# Fitting a nanobody to a bacterial histidine kinase

A phenylalanine on a target helix sat at the centre of this site, flanked by a methionine and several charged side chains. The target was a bacterial histidine kinase, possibly just one domain of it, and the binder was a nanobody. Every structure and every change in binding described here was computed, not measured.

Target sequence: MKKVLIIEDDSFIQEMFAEKFAKYDAITLNARTSAKGEKIAKEEMPDMIILDLVLPDGDGLELLKRLKSNAETKHIKVIVITNMDSKEKMEEALSLGVEDYFIKTNESFMSVVKMIKTYLGLKDAK

Starting nanobody: QVQLQESGGGLVQAGGSLRLSCAASAALDDFELIGWYRQAPGKERAAAAAATSGGRTFAADSVKGRFTISRDNAKNTVYLQMNSLKPEDTAVYYCAAPLRYAPMRFYWGQGTQVTVSS

Predicted starting complex, target first:
């Protein structure tokens, strides 16, 4: 079963993703801080990470750097979705090898869900 | 246009209980989830508890085991049962509901004050 780790401090947004993925044969994992996200990434080895760069315990871009520099986690696919509208942050995330970078909107939220379904080959849960 | 109306706030002694209600002007299944944020004095608004359309519930760690959320689909109403209240639960509680098909668009209630005295 595929695992999607959501690193996002707003529990409503966390559960909105979980509800969208509940329709598919996937497990969602939740982290509300950079530190918790890093711990879960190492312990659970998710197939995909959804990462918000704005986190209460630090810049999510620094977490991304650590994940991509660690041999155990560097191959985990990462999609960034965030309210941080910074060309410099976007370019840096892309240079670190994230699959894509989105600004949070209704359209981008739905696009991330669809992209992950396709990337992981998720099937309807029945 | 969706409207959310909170009720049930008030003043309560530490250790006491309150039950908040949020009545929606639309069917609850129109929302991805519906629940409560709270904003304590001098703090940012933070998620407290919610229920999803699929029947799952969540609660923030700070209120887990003390707050229980439930839905009455026939009344288009969500309830927050708050037990073992502490002074740090003092906040304005806002009902919030992201739409199923536009999830970054939240509808918000006007807020209801909960004050927990020691």
């Amino acid at each position: 079963m595929k695992k999607v780790l959501i690193i996002e401090d707003d529990s409503f947004i966390q559960e909105m993703f979980a509800e969208k993925f509940a329709k598919y044969d996937a497990i969602t994992l939740n982290a509300r801080t950079s530190a918790k996200g890093e711990k879960i990434a190492k312990e659970e080895m998710p197939d995909m990470i959804i990462l918000d760069l704005v986190l209460p315990d630090g810049d999510g871009l620094e977490l991304l750097k650590r994940l991509k520099s660690n041999a155990e986690t560097k191959h985990i696919k990462v999609i960034v979705i965030t309210n941080m509208d910074s060309k410099e942050k976007m370019e840096e995330a892309l240079s670190l090898g994230v699959e894509d970078y989105f600004i949070k909107t209704n359209e981008s939220f739905m696009s991330v869900v669809k992209m992950i379904k396709t990337y992981l080959g998720l099937k309807d849960a029945k | 246009q969706v409207q959310l109306q909170e009720s049930g706030g008030g003043l309560v002694q530490a250790g006491g209980s309150l039950r908040l209600s949020c009545a929606a002007s639309a069917a609850l299944d129109d929302f991805e989830l519906i629940g409560w944020y709270r904003q304590a004095p001098g703090k940012e608004r933070a998620a407290a508890a919610a229920a999803t359309s699929g029947g799952r519930t969540f609660a923030a760690d700070s209120v887990k085991g003390r707050f229980t959320i439930s839905r009455d689909n026939a009344k288009n109403t969500v309830y927050l049962q708050m037990n073992s209240l502490k002074p740090e639960d003092t906040a304005v509680y806002y009902c919030a509901a992201p739409l199923r098909y536009a999830p970054m668009r939240f509808y918000w209630g006007q807020g209801t004050q909960v004050t927990v005295s020691s």

Residues are numbered sequentially along each chain, without an antibody numbering scheme. In the starting model, target Phe12 was surrounded by binder Leu33, Tyr37, Ala47, Ala50, Phe58, Ala96, Pro98 and Phe106. Each mutant was made from the best design so far, the incumbent, and compared with it.

## The loops along the target's helical face

The first mutant was Arg56Val/Ala102Gly/Pro103Gly/Phe106Tyr, and the predicted call was reduced binding. Binder Arg56 had formed salt bridges with target Glu15 and Glu19, and Ala102 had grazed target Asn106. Binder Pro103 had rested on target Phe109 and Met110, and Phe106 on target Phe12 and Met16. The mutant gave no reliable pose, and no single edit could be blamed.

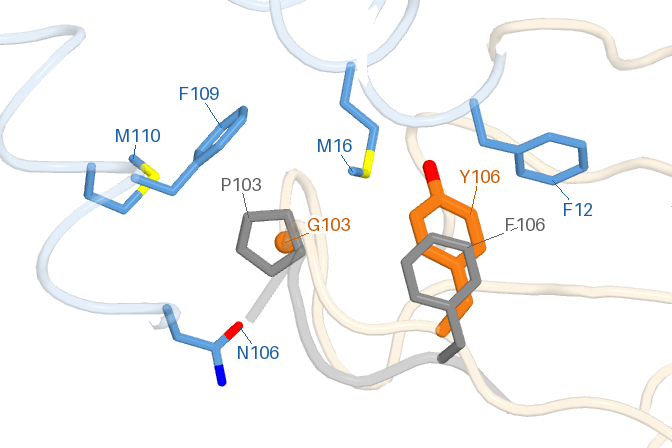
Pro103Gly and Phe106Tyr, overlaid on the starting pose near target Phe12, Met16, Phe109 and Met110, with old side chains gray, new ones orange and target residues blue. Dashes in these pictures mark polar contacts in a single prediction; the description keeps to bonds found in a majority of the models.

The Pro98Gly mutant was predicted to bind less avidly than the incumbent. This CDR3 proline had lain against target Phe12 and Met16, whereas the glycine version could not be placed with confidence. Removing the ring probably cost nonpolar surface and may have loosened the loop.

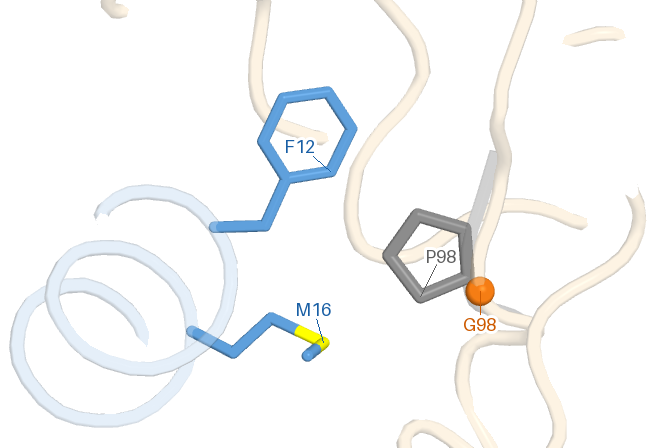
Pro98Gly beside target Phe12 and Met16.

In the calculations, Arg56Val alone appeared to compromise binding severely. Valine could not replace the salt bridges from CDR2 to target Glu15 and Glu19, and no dependable pose emerged. The starting arrangement seemed to rely on that charge pairing.

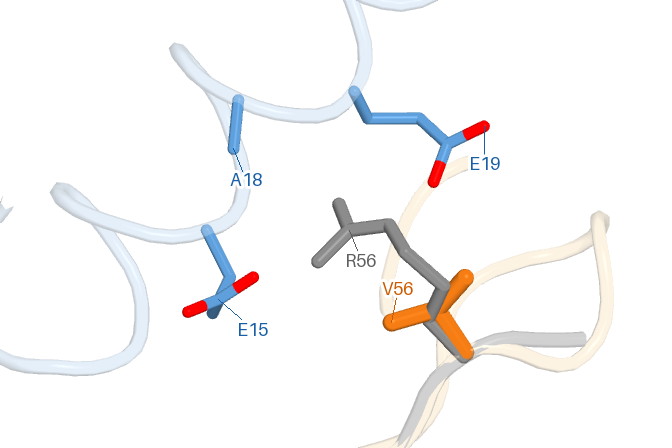
Arg56Val, overlaid on the starting pose near target Glu15, Ala18 and Glu19.

Next, Leu33Asn/Ala50Pro/Phe58Trp/Pro103Ile sharply lowered predicted binding. The binder residues at 33, 50 and 58 had all touched target Phe12, and Pro103 had met target Phe109 and Met110. A polar amide, a rigid proline and a larger ring arriving together may have spoiled the fit around Phe12, but the pose was too uncertain to tell.

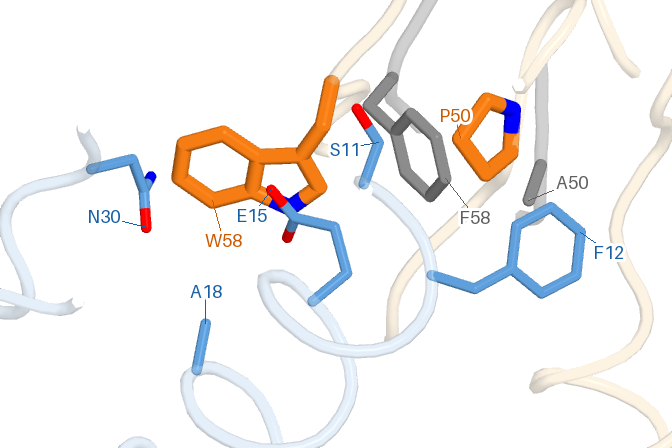
Phe58Trp and Ala50Pro, overlaid on the starting pose near target Ser11, Phe12 and Glu15.

For Thr52Met/Phe58Val/Arg100Ser/Phe106Ile, the prediction was weaker binding. Binder Thr52 had hydrogen-bonded to target Glu19, and the Arg100 backbone to target Lys20. The edits removed the threonine hydroxyl and both phenyl rings that met target Phe12. With no trustworthy pose, their effects could not be separated, and the starting design remained the incumbent.

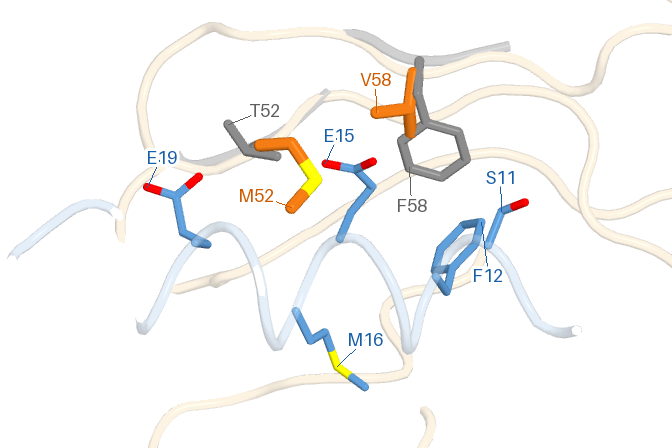
Phe58Val and Thr52Met, overlaid on the starting pose near target Phe12, Glu15, Met16 and Glu19.

## The CDR3 tip and the edge of CDR1

The Ala102Gly mutant was expected to bind more avidly than the incumbent, and replaced it. Binder Ala102 had only grazed target Asn106, and the glycine merely brushed target Glu107 and Ser108, but the pose shifted. Binder Pro103 reached target Thr105, while Met104 gained packing on target Phe17 and a backbone hydrogen bond with target Lys104. Binder Glu32 drew away from the like-charged target Glu19, and Leu33 left target Glu15. Glycine's backbone freedom probably let the loop settle better.

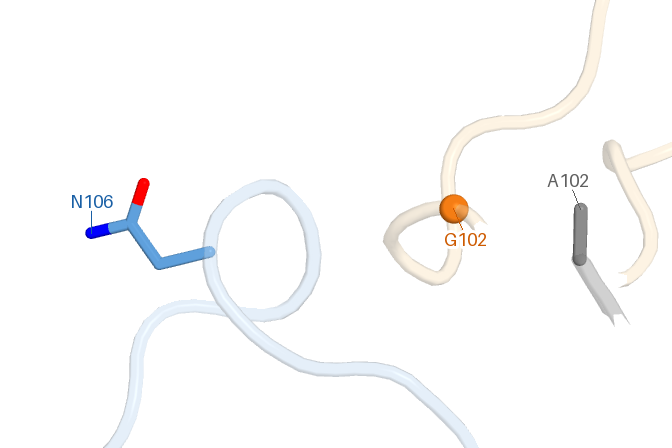
Ala102Gly beside target Asn106.

In the models, Glu32Gln appeared to compromise binding, and it was dropped. The CDR1 glutamate had packed on target Met16 and formed a salt bridge with target Lys20. Glutamine kept the packing and added target Phe109, while binder Pro98 and Phe106 gained contact with Met16. That extra surface apparently did not repay the lost charge pair.

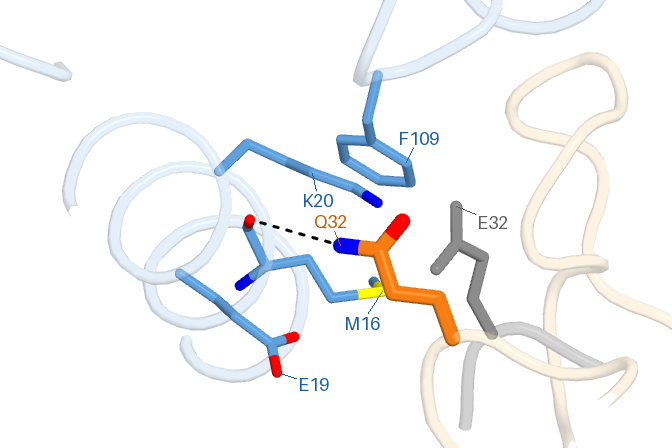
Glu32Gln among target Met16, Glu19, Lys20 and Phe109.

Here Asp29Ser/Pro98Met/Phe106Tyr raised predicted binding and became the incumbent. Binder position 29 made no lasting contact before or after. Pro98 had by now only skimmed target Phe109, whereas the longer methionine packed on both it and target Ile13. Binder Phe106 had leaned on Ile13, and tyrosine instead hydrogen-bonded to target Asp10. Both exchanges made chemical sense, offering grease to a nonpolar patch and a hydroxyl to a carboxylate, but neither was tested alone.

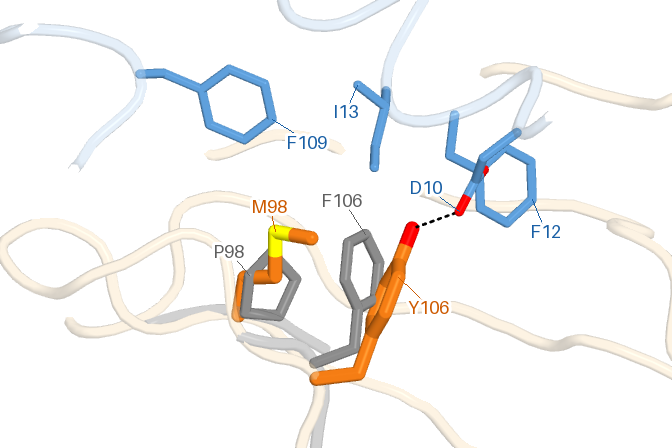
Phe106Tyr and Pro98Met near target Asp10, Phe12, Ile13 and Phe109.

## Around target Phe109

Thr52Arg/Met104Tyr/Tyr106Gly came next, with a predicted call of greatly reduced binding. Binder Thr52 had touched target Met16 and hydrogen-bonded to target Glu19, and Tyr106 had bonded to target Asp10. Binder Met104 had nestled among target Phe17, Lys104, Glu107, Ser108 and Phe109. The mutant found no convincing pose. Crowding at 104 and the missing side chain at 106 were plausible causes, though the arginine could also have contributed.

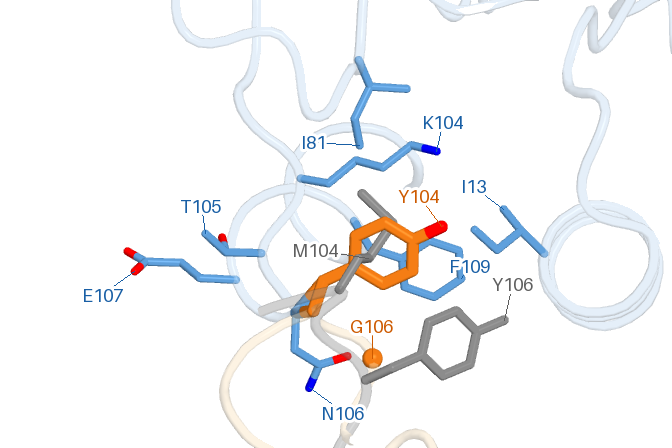
Met104Tyr and Tyr106Gly near target Ile13, Ile81, Lys104 and Phe109.

The Met104Leu mutant was predicted to bind less avidly than the incumbent. Leucine preserved the backbone hydrogen bonds with target Lys104 and Glu107, and still packed on Lys104 and Phe109, but no longer reached target Phe17. Nearby contacts rearranged, with binder Met98 trading target Phe109 for Met16. The recess seemed to suit methionine's long, unbranched chain.

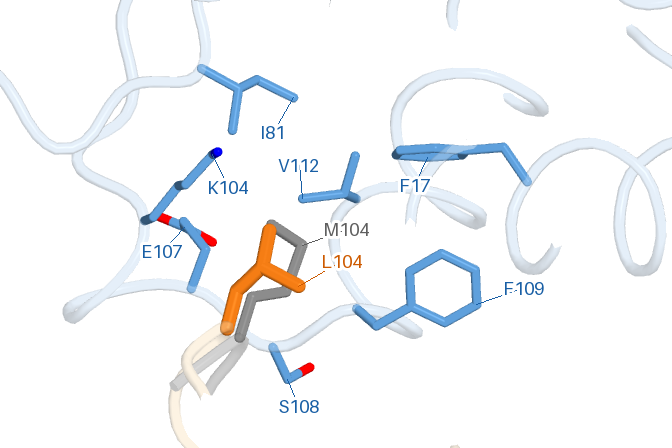
Met104Leu among target Phe17, Ile81, Lys104 and Phe109.

By prediction, Gly102Val also appeared to weaken binding. Like glycine, valine hardly touched target Glu107 and Ser108, so the contacts did not explain the result. Since glycine had also outperformed alanine, a preference of the loop's backbone was a reasonable inference.

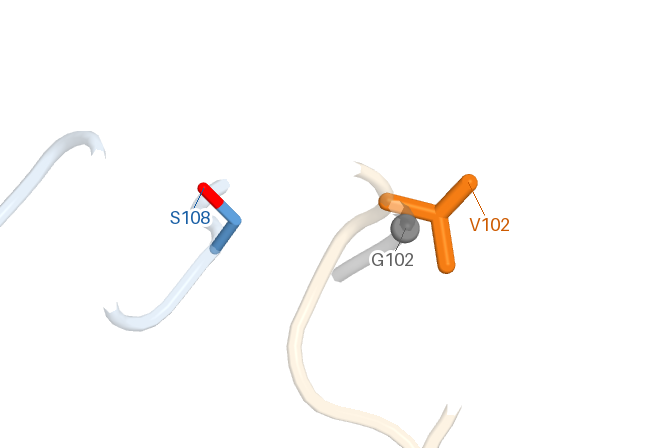
Gly102Val beside target Ser108.

Glu32Tyr lowered computed binding, leaving the incumbent in place. The ring packed on target Met16, Lys20 and Phe109, and it removed the like-charge encounter with target Glu19. However, as with glutamine, the salt bridge to Lys20 vanished. The two results together suggested that the negative charge was worth more than added packing.

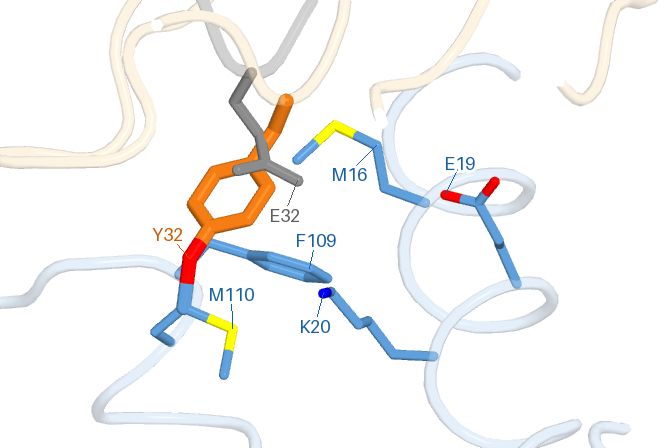
Glu32Tyr among target Met16, Glu19, Lys20, Phe109 and Met110.

## The rim of the site and the Phe12 cluster

For Gly54Asp/Arg56Val/Leu99Pro/Arg105Val, the predicted call was enhanced binding, and this mutant became the incumbent. Binder Val105 packed on target Lys104 and Thr105, where arginine had only brushed Thr105. Binder Val56 packed on target Glu19, Asp54 scarcely met target Lys20, and position 99 stayed clear of the target. Binder Met104 gained target Ile13 and Phe58 gained target Met16, although Thr52 lost its hydrogen bond to Glu19.

No one edit could take the credit, but Arg56Val showed the importance of context. It had been very costly when the arginine held salt bridges. In the design edited here, the arginine had only grazed those glutamates, so there was probably little left to lose.

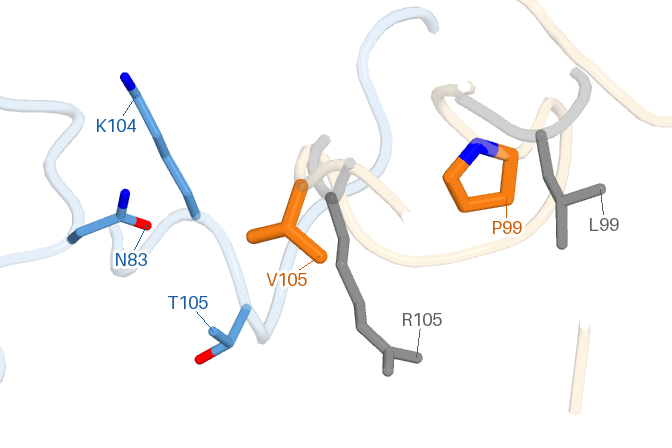
Arg105Val and Leu99Pro near target Asn83, Lys104 and Thr105.

The Leu33His mutant was expected to bind far less avidly than the incumbent. Histidine still touched target Phe12 and Met16, but binder Met104 lost target Ile13 and Phe17, and Val105 lost target Lys104. A flat, polar ring in this CDR1 position may have fitted the nonpolar surface poorly and unsettled CDR3.

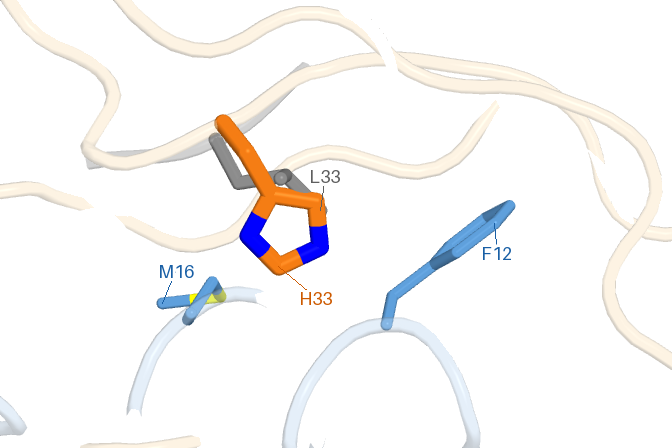
Leu33His against target Phe12 and Met16.

In the calculations, Leu33Ile/Met98Trp/Val105Ala/Tyr106Phe appeared to compromise binding badly. Binder Ile33 kept leucine's partners, and Trp98 added target Met16 to its contact with Ile13. However, Ala105 lost hold of target Lys104 and Thr105, and Phe106 could not hydrogen-bond to target Asp10. Binder Met104 also left Ile13. New polar links, from binder Thr52 to target Glu19 and from Asp54 to target Lys23, apparently did not compensate. The blame could not be divided among the edits.

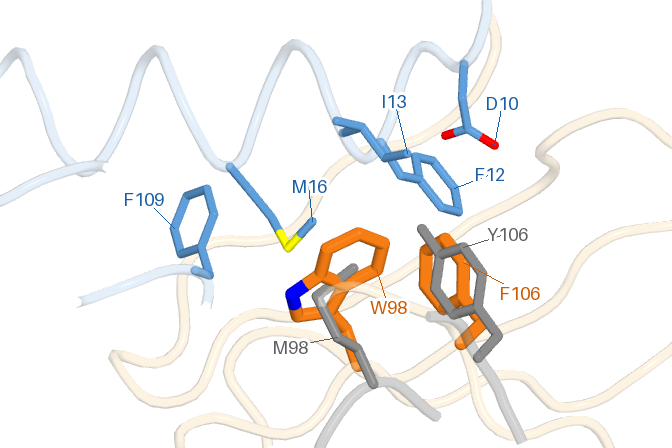
Met98Trp and Tyr106Phe near target Asp10, Phe12, Ile13, Met16 and Phe109.

## What this target wants

The best design carried Asp29Ser/Gly54Asp/Arg56Val/Pro98Met/Leu99Pro/Ala102Gly/Arg105Val/Phe106Tyr. It had a confidently modelled interface and was predicted to bind far better than the starting nanobody.

Final nanobody: QVQLQESGGGLVQAGGSLRLSCAASAALSDFELIGWYRQAPGKERAAAAAATSDGVTFAADSVKGRFTISRDNAKNTVYLQMNSLKPEDTAVYYCAAMPRYGPMVYYWGQGTQVTVSS

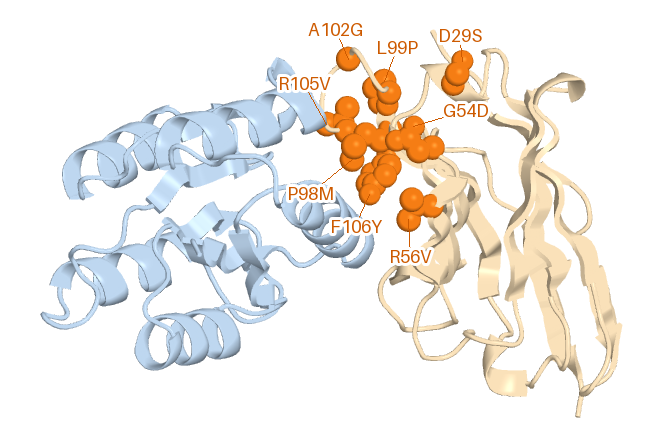
The final complex, with the target pale blue, the binder pale orange and side chains that differ from the start as orange spheres.

The predictions favored a largely nonpolar cradle for target Phe12, built from binder Leu33, Tyr37, Ala47, Ala50 and Phe58. In CDR3, they favored glycine at 102 and methionine at 104, whose side chain reached target Ile13, Phe17 and Phe109 while its backbone paired with target Lys104 and Glu107. Binder Met98 and Val105 added packing, though their support came only from combined edits.

Among polar contacts, the models favored an acid at binder position 32 facing target Lys20. The best design also offered target Asp10 hydrogen bonds from Tyr37 and Tyr106.

The predictions argued against histidine at binder position 33, the neutral replacements tried at 32, glycine at 98, alanine or valine at 102, and leucine at 104. They also warned against removing a charged residue while it still held a salt bridge, so each edit had to be judged against the current pose.